Researcher: An arginine at the very end of the target chain marks this site. The target is a bacterial putative heavy-metal chelation domain-containing protein: MSIMTEIRDMALSLAVDHPIPKIAGIVLPPFQPGEQECEDCRFMAMALEGGAAGLSYLLLPDDSADDYRRLSPQAFVGARPERYAEDFGGSDPVRNMLGLAAINAICQQVMRLTDGVPETAADSIGLMEIRDHDRVGMVGFFPPLFKYLHGSGAELVIVEKNPQLVDRYPNLPVTLDITQLKSCTKILCTSTTVLNGTLDEVLAQCRSAEHISVLGPTAGYFPDPLFARGVDVLGGRYVDDGFLLLKLIAEGKRWGGATRKLCFQKPR

The starting binder is a nanobody, numbered sequentially along its chain: QVQLQESGGGLVQAGGSLRLSCAASGSPISLYLVTWYRQAPGKQREWVATMESDGSTDYASSVEGRFTLSRDNAKNTVYLQMNSLKPEDTAVYYCNLYRLGLNYWGQGTQVTVSS

Computed backbone of the complex, before any changes:
């Protein structure tokens, strides 16, 4: 069972057990194929009646651009988010993008109904408790981690899928070789590995790790499937005001003010 | 709404055994991450052992090899079998059930190990 299908099934089970409103709106920012410098411009959102919402990320190959552009935001209004959550874990990147937004919206609606939001936003990288003897594996690129390594004896390896990033940062320990994670004591992994279907492969390399954090704004779901896989911290964004979120994204503005940090720690 | 009750504590001599129970009602216990903690007087609560929903287990180094988790789904109960008990195992033992951002705690059960 893949992590994607477990997250999907969790969200669909929640939608059976709890009242989930219909979709009130969706925002789909312009998609330009290729590399973009503005990361905030690559997020979309789906809002439910009542203001719960889910973020997703435009992790789309270039040949999905026409399928993305054919989406009509009005066609989503009044639909059940479960309809889109069902598609998560398939082969269609656009359906996976929409499915993740729906899953996050469902989960965050349930967080509102059950008071299941963690009490405080924590310093998610600080929870790793990096020590001088650690070997830290970074999957994805997290510049804030560098300050925790500065002045310490901890080693760093950065695992990326994009060969261009290896060449772009020749002074950083970037590798394409995922097996370098096997010797890491601490792991920091981007939540986009859930969306692109690679998290299970990453975790298979991390069996010796003392601590595994998965972080990123699209980690707006409950952590239970990831905790079962040995993840210790899941950090993302909780949407306080879904309608403000849609507006800010539509206007090309920074949207962090419509959200707050969401950080689940595995009970220990 | 799930509710839980710990039981099985008591007074035992060093080297002895006890079995603690964490009985749940209102929801299948197998859906939960089930964690035992303990707290001795004047000390912080410490992690003892965890059972995942799939039945896999993990233990604190201080108890590994001596304590064993098990689950009986028909009785909706997780057990902590404590063997080779030592005076330093003396504490109130708490069961925690975690699912979907929510934590449920019992009142605790006292374990006292005399030398």
């Amino acid at each position: 069972m893949s992590i994607m299908t477990e997250i999907r099934d969790m969200a669909l089970s929640l939608a059976v057990d709890h009242p989930i409103p219909k979709i009130a709106g969706i925002v789909l920012p312009p998609f330009q194929p290729g590399e973009q410098e503005c990361e905030d411009c690559r997020f979309m959102a789906m809002a439910l009646e009542g203001g719960a919402a889910g973020l997703s990320y435009l992790l789309l190959p270039d040949d999905s651009a026409d399928d993305y552009r054919r989406l009509s935001p009005q066609a989503f209004v009044g639909a059940r988010p479960e309809r889109y959550a069902e598609d998560f874990g398939g082969s269609d990147p656009v359906r996976n993008m929409l499915g993740l937004a729906a899953i996050n919206a469902i989960c965050q609606q349930v967080m509102r109904l059950t008071d299941g939001v963690p009490e405080t936003a924590a310093d998610s990288i600080g929870l790793m408790e990096i020590r001088d003897h650690d070997r830290v594996g970074m999957v994805g690129f997290f510049p804030p981690l560098f300050k925790y390594l500065h002045g310490s004896g901890a080693e760093l390896v950065i695992v990326e899928k994009n060969p261009q990033l290896v060449d772009r940062y020749p002074n950083l320990p970037v590798t394409l070789d995922i097996t370098q994670l096997k010797s890491c004591t601490k792991i920091l992994c981007t939540s986009t590995t859930v969306l692109n279907g690679t998290l299970d492969e990453v975790l298979a390399q991390c069996r010796s790790a003392e601590h595994i954090s998965v972080l990123g704004p699209t980690a707006g779901y409950f952590p239970d499937p990831l905790f079962a896989r040995g993840v210790d911290v899941l950090g993302g964004r909780y949407v306080d005001d879904g309608f403000l979120l849609l507006k800010l994204i539509a206007e090309g503005k920074r949207w962090g003010g419509a959200t707050r940090k969401l950080c689940f720690q595995k009970p220990r | 709404q799930v509710q839980l009750q710990e039981s099985g504590g008591g007074l035992v001599q060093a080297g002895g055994s006890l079995r603690l129970s964490c009985a749940a009602s209102g929801s299948p216990i197998s859906l939960y991450l089930v964690t035992w903690y303990r707290q001795a007087p004047g000390k912080q609560r410490e992690w003892v052992a965890t059972m995942e929903s799939d039945g896999s287990t993990d233990y604190a180094s201080s108890v590994e090899g001596r304590f064993t988790l098990s689950r009986d789904n028909a009785k909706n109960t997780v057990y902590l079998q404590m063997n080779s008990l030592k005076p330093e195992d003396t504490a109130v033992y708490y069961c925690n059930l975690y699912r979907l951002g929510l934590n449920y705690w019992g009142q605790g059960t006292q374990v006292t190990v005399s030398s």

How do they meet?

Modeller: All structures and binding effects here are computed from predicted interfaces, not measured. The binder's Tyr37, Trp47 and Asp58 surround that arginine, target Arg268. Binder Leu33, Glu52 and Tyr98 meet the adjoining target loop at Lys266 and Pro267, while Leu100 in CDR3 reaches target Met10, Phe222 and Asp224.

Researcher: Does combining Glu52Tyr, Leu100Tyr and Asn103Gln gain affinity?

Modeller: Yes, predicted affinity improves, making this the current lead. In CDR2, Tyr52 trades a salt bridge with target Lys266 for a hydrogen bond and adds packing against target Phe227 and Ala228. Tyr100 keeps leucine's contacts and also reaches target Leu14, while position 103 loses a marginal contact with target Pro267. The added aromatic packing may help, but no mutation is isolated.

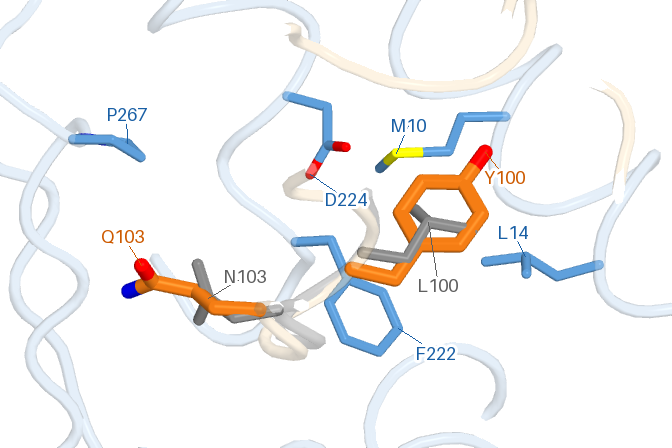
Leu100Tyr and Asn103Gln, with old side chains gray, new ones orange, and target Met10, Leu14, Phe222, Asp224 and Pro267 blue. These views use one predicted model apiece and draw its polar contacts as dashes; only those that persist from model to model count as bonds in the text.

Researcher: Is Asp58Ser better, worse or equivalent?

Modeller: A far worse binder, by prediction. Asp58 in CDR2 forms a salt bridge with target Arg268, and the variant cannot be placed reliably. Short, neutral serine presumably cannot replace that charge pairing.

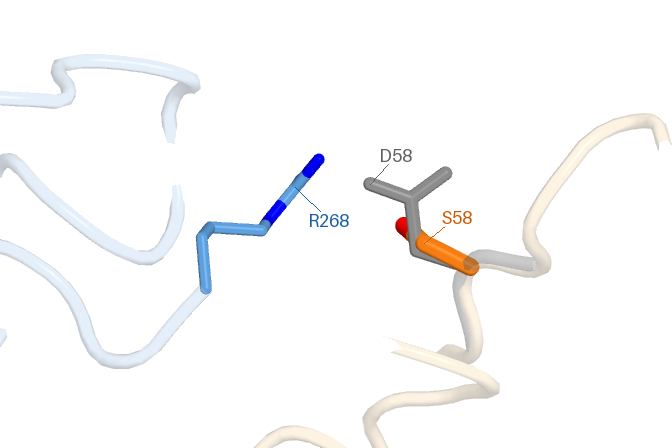
Asp58Ser overlaid on the earlier pose, beside target Arg268.

Researcher: What happens with Thr35Leu, Asn96Val, Tyr98Glu and Gly101Thr?

Modeller: Binding likely falls sharply, with no dependable pose predicted. In the current lead, Tyr98 lies against target Phe227 and Pro267, while the other three only graze the target. Putting a charge against those nonpolar rings could be costly, though any of the four may contribute.

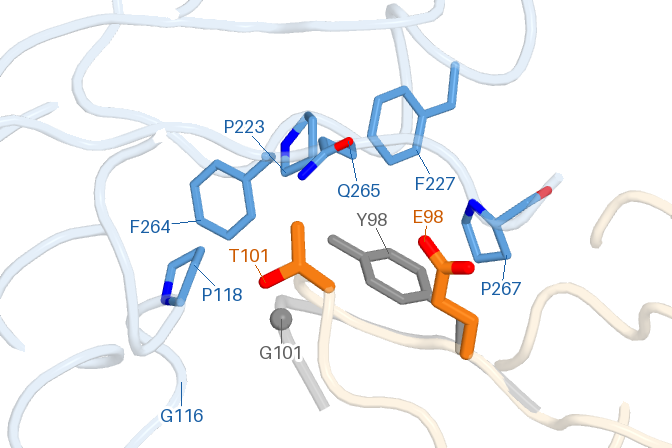
Gly101Thr and Tyr98Glu on the earlier pose, near target Gly116, Phe227, Phe264 and Pro267.

Researcher: Is Tyr100Ile a gain-of-affinity mutation?

Modeller: No, it greatly reduces predicted affinity. Tyr100 covers target Met10, Leu14, Phe222 and Asp224, with a backbone hydrogen bond to the last. Isoleucine leaves the docking uncertain, perhaps because branching next to the backbone fits this patch poorly.

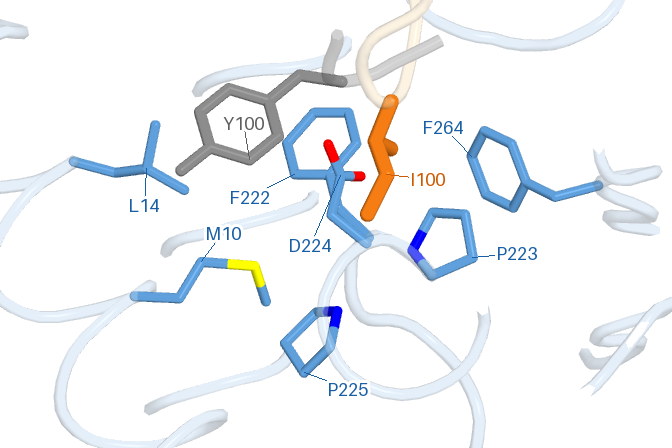
Tyr100Ile on the earlier pose, among target Met10, Leu14, Phe222 and Asp224.

Researcher: How does Tyr52His compare with the current lead?

Modeller: It is modelled as a much weaker binder. Tyrosine touches target Phe227 and Ala228 and hydrogen-bonds to Lys266, whereas histidine yields no trustworthy arrangement. Its smaller, more polar ring may not span that helix and loop.

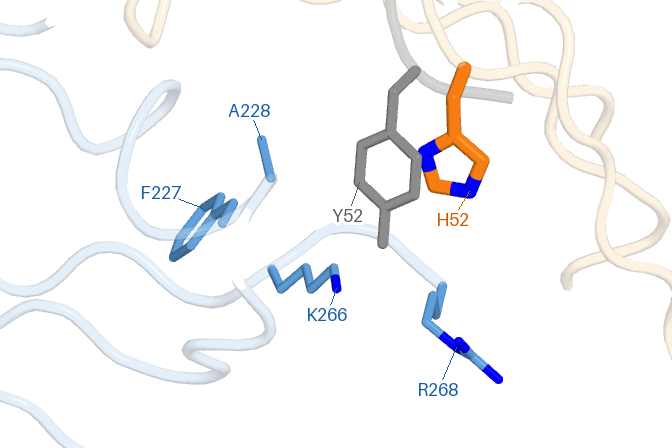
Tyr52His with target Phe227, Ala228, Lys266 and Arg268.

Researcher: What does Arg99His do to binding?

Modeller: It is expected to drop steeply, and the complex becomes uncertain. Arg99 in CDR3 only brushes target Asp224, so the contacts don't explain a loss this large.

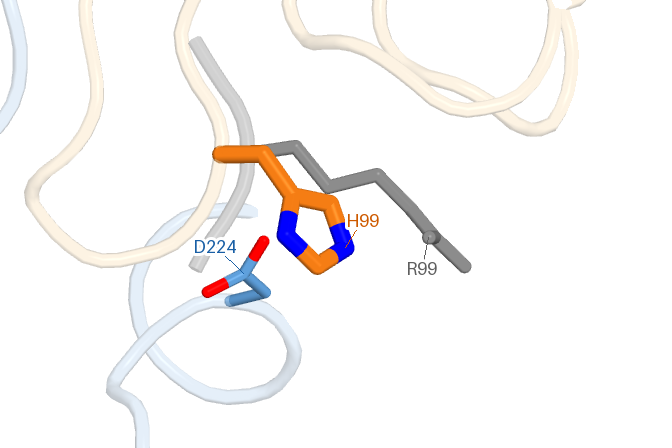
Arg99His on the earlier pose, beside target Asp224.

Researcher: Do Leu33Pro, Tyr52Thr and Leu102Arg together raise affinity?

Modeller: No, computed affinity is far lower, with no convincing pose. Leu33 in CDR1 rests on target Phe227 and Pro267, Tyr52 also meets Phe227, and Leu102 skims target Thr114 to Gly116. Proline might distort its loop, threonine removes a ring and arginine adds charge, but their effects cannot be separated.

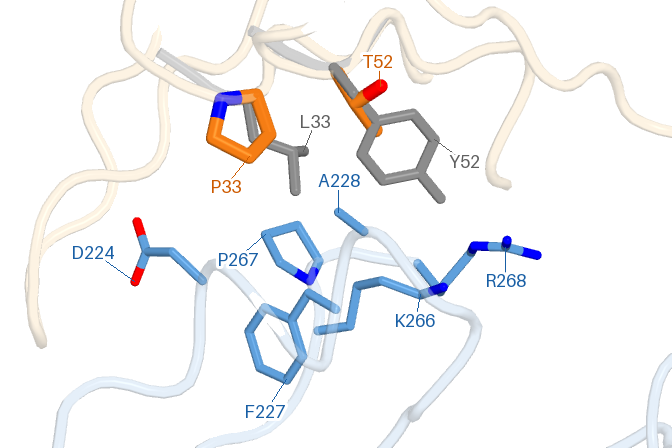
Tyr52Thr and Leu33Pro on the earlier pose, facing target Phe227, Ala228, Lys266 and Pro267.

Researcher: Evaluate Tyr98Leu: better, worse or equivalent?

Modeller: Far worse in predicted binding. Tyr98 in CDR3 contacts both target Phe227 and Pro267, and with leucine the binder has no assured placement. Hydrophobicity alone seems insufficient, so the ring's reach or flat face may matter.

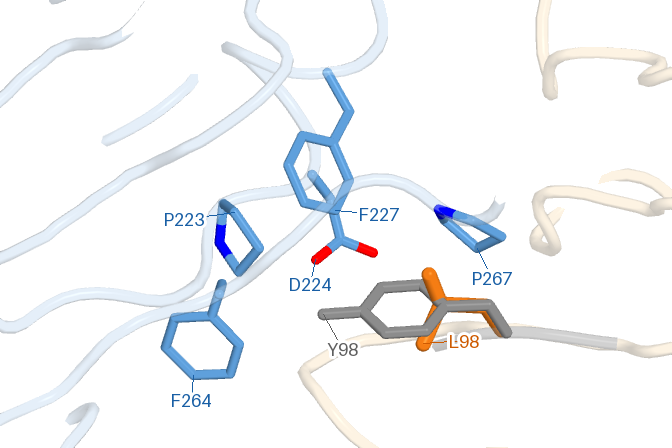
Tyr98Leu near target Phe227, Phe264 and Pro267.

Researcher: What happens with Pro28Ile, Leu33Ile, Ser53Pro and Tyr100His?

Modeller: Predicted binding goes up, and this variant becomes the current lead. His100 preserves tyrosine's contacts, including target Leu14 and the backbone hydrogen bond to Asp224. Ile33 keeps target Phe227 but loses Pro267, and binder positions 28 and 53 make no lasting contact before or after. The contacts leave the gain unexplained.

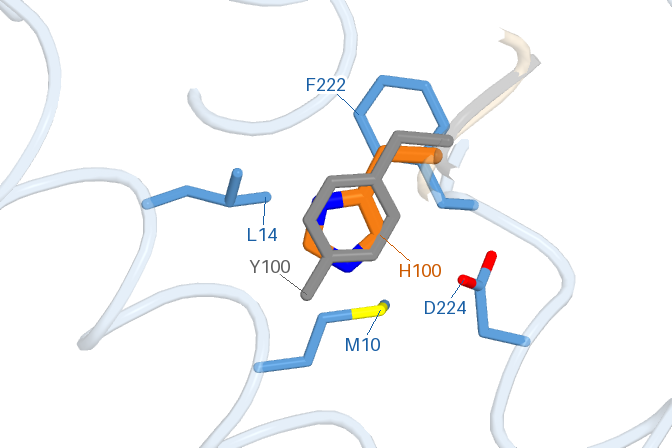
Tyr100His among target Met10, Leu14, Phe222 and Asp224.

Researcher: Does affinity improve with Ile33Leu, Tyr52Phe, His100Leu and Gln103Asn?

Modeller: No, it is predicted to fall substantially. Leu33 regains target Pro267, Phe52 touches target Ala228 and Lys266 but loses Phe227, and Leu100 loses target Leu14. Position 103 stays off the interface. The lost packing or missing tyrosine hydroxyl could matter, though neither is isolated.

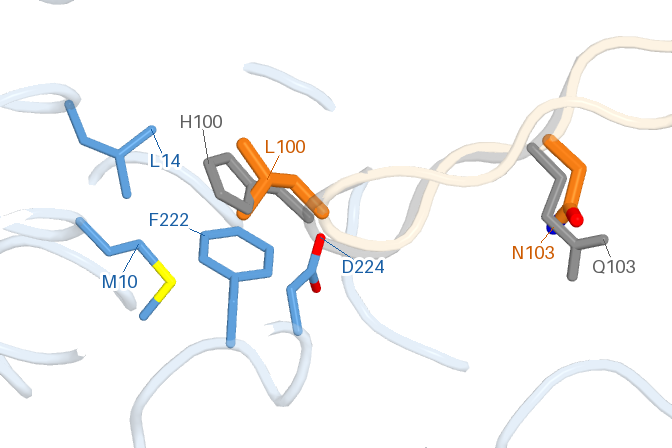
His100Leu and Gln103Asn with target Met10, Leu14, Phe222 and Asp224.

Researcher: Is Thr35Val stronger, weaker or about the same?

Modeller: A stronger binder, as modelled, and now the current lead. Threonine at this CDR1 position hardly reaches target Pro267, whereas valine settles against it. Swapping a hydroxyl for a methyl keeps the shape and probably suits proline's nonpolar ring better.

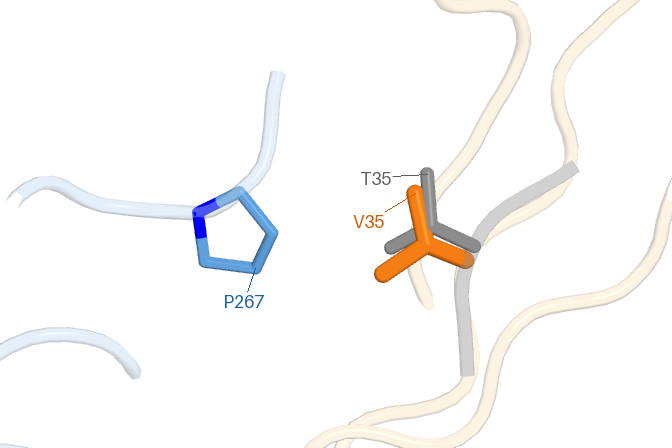
Thr35Val beside target Pro267.

Researcher: What happens to binding in the Tyr98Ala variant?

Modeller: It is predicted to plunge. No reliable pose emerges, plausibly because a lone methyl cannot replace the ring lying against target Phe227 and Pro267.

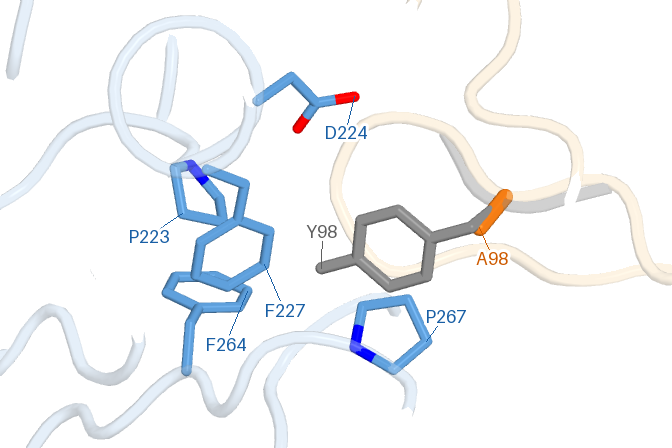
Tyr98Ala on the earlier pose, near target Phe227, Phe264 and Pro267.

Researcher: Do Ile33Tyr, Gly101Ile and Leu102Tyr bring a gain in affinity?

Modeller: No, a large predicted loss, with the docking unresolved. In the current lead, Ile33 meets target Phe227, Leu102 meets target Gly116, and Gly101 lightly touches target Gly116, Phe222 and Phe264. All three mutations add bulk, so crowding is possible.

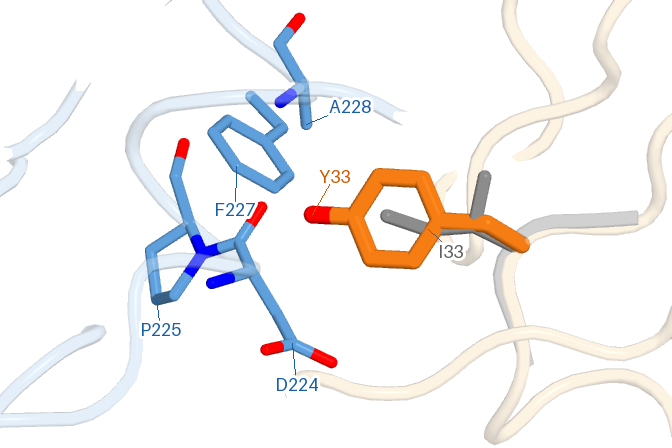
Ile33Tyr on the earlier pose, near target Asp224, Phe227 and Ala228.

Researcher: How does Ile33Val rate?

Modeller: Much worse in computed binding, and without a credible pose. Valine is one carbon smaller and may fall short of target Phe227, which both isoleucine and leucine can reach.

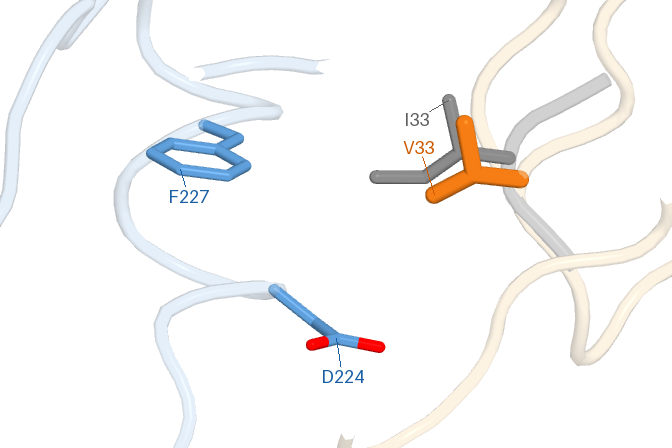
Ile33Val with target Asp224 and Phe227.

Researcher: Which design comes out best overall?

Modeller: The one carrying Pro28Ile, Leu33Ile, Thr35Val, Glu52Tyr, Ser53Pro, Leu100His and Asn103Gln. Its interface is confidently modelled, and its predicted binding is far better than the starting design's: QVQLQESGGGLVQAGGSLRLSCAASGSIISLYIVVWYRQAPGKQREWVATMYPDGSTDYASSVEGRFTLSRDNAKNTVYLQMNSLKPEDTAVYYCNLYRHGLQYWGQGTQVTVSS

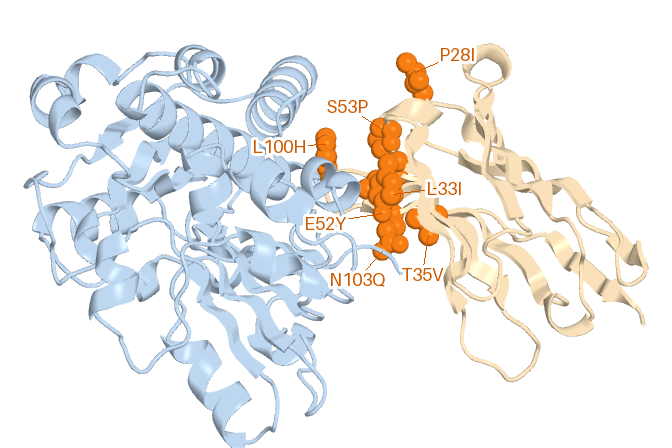
The whole final complex, with the target pale blue, the binder pale orange and side chains that differ from the start as orange spheres.

Researcher: What does this target want from a binder?

Modeller: The predictions favor an acidic Asp58 paired with target Arg268, alongside framework Tyr37 and Trp47, which no variant alters. Around target Phe227 and Pro267, they favor tyrosines at binder positions 52 and 98, isoleucine or leucine at 33, and nonpolar valine at 35. At binder position 100, the better designs carry histidine or tyrosine, whose rings reach target Leu14 as well as Met10 and Phe222.

They argue against neutralizing the binder's Asp58, shrinking its side chains at 33, 52 or 98, or placing isoleucine at 100 or histidine at 99. Extra bulk at binder positions 101 and 102 is also suspect, though that evidence comes only from combined mutations.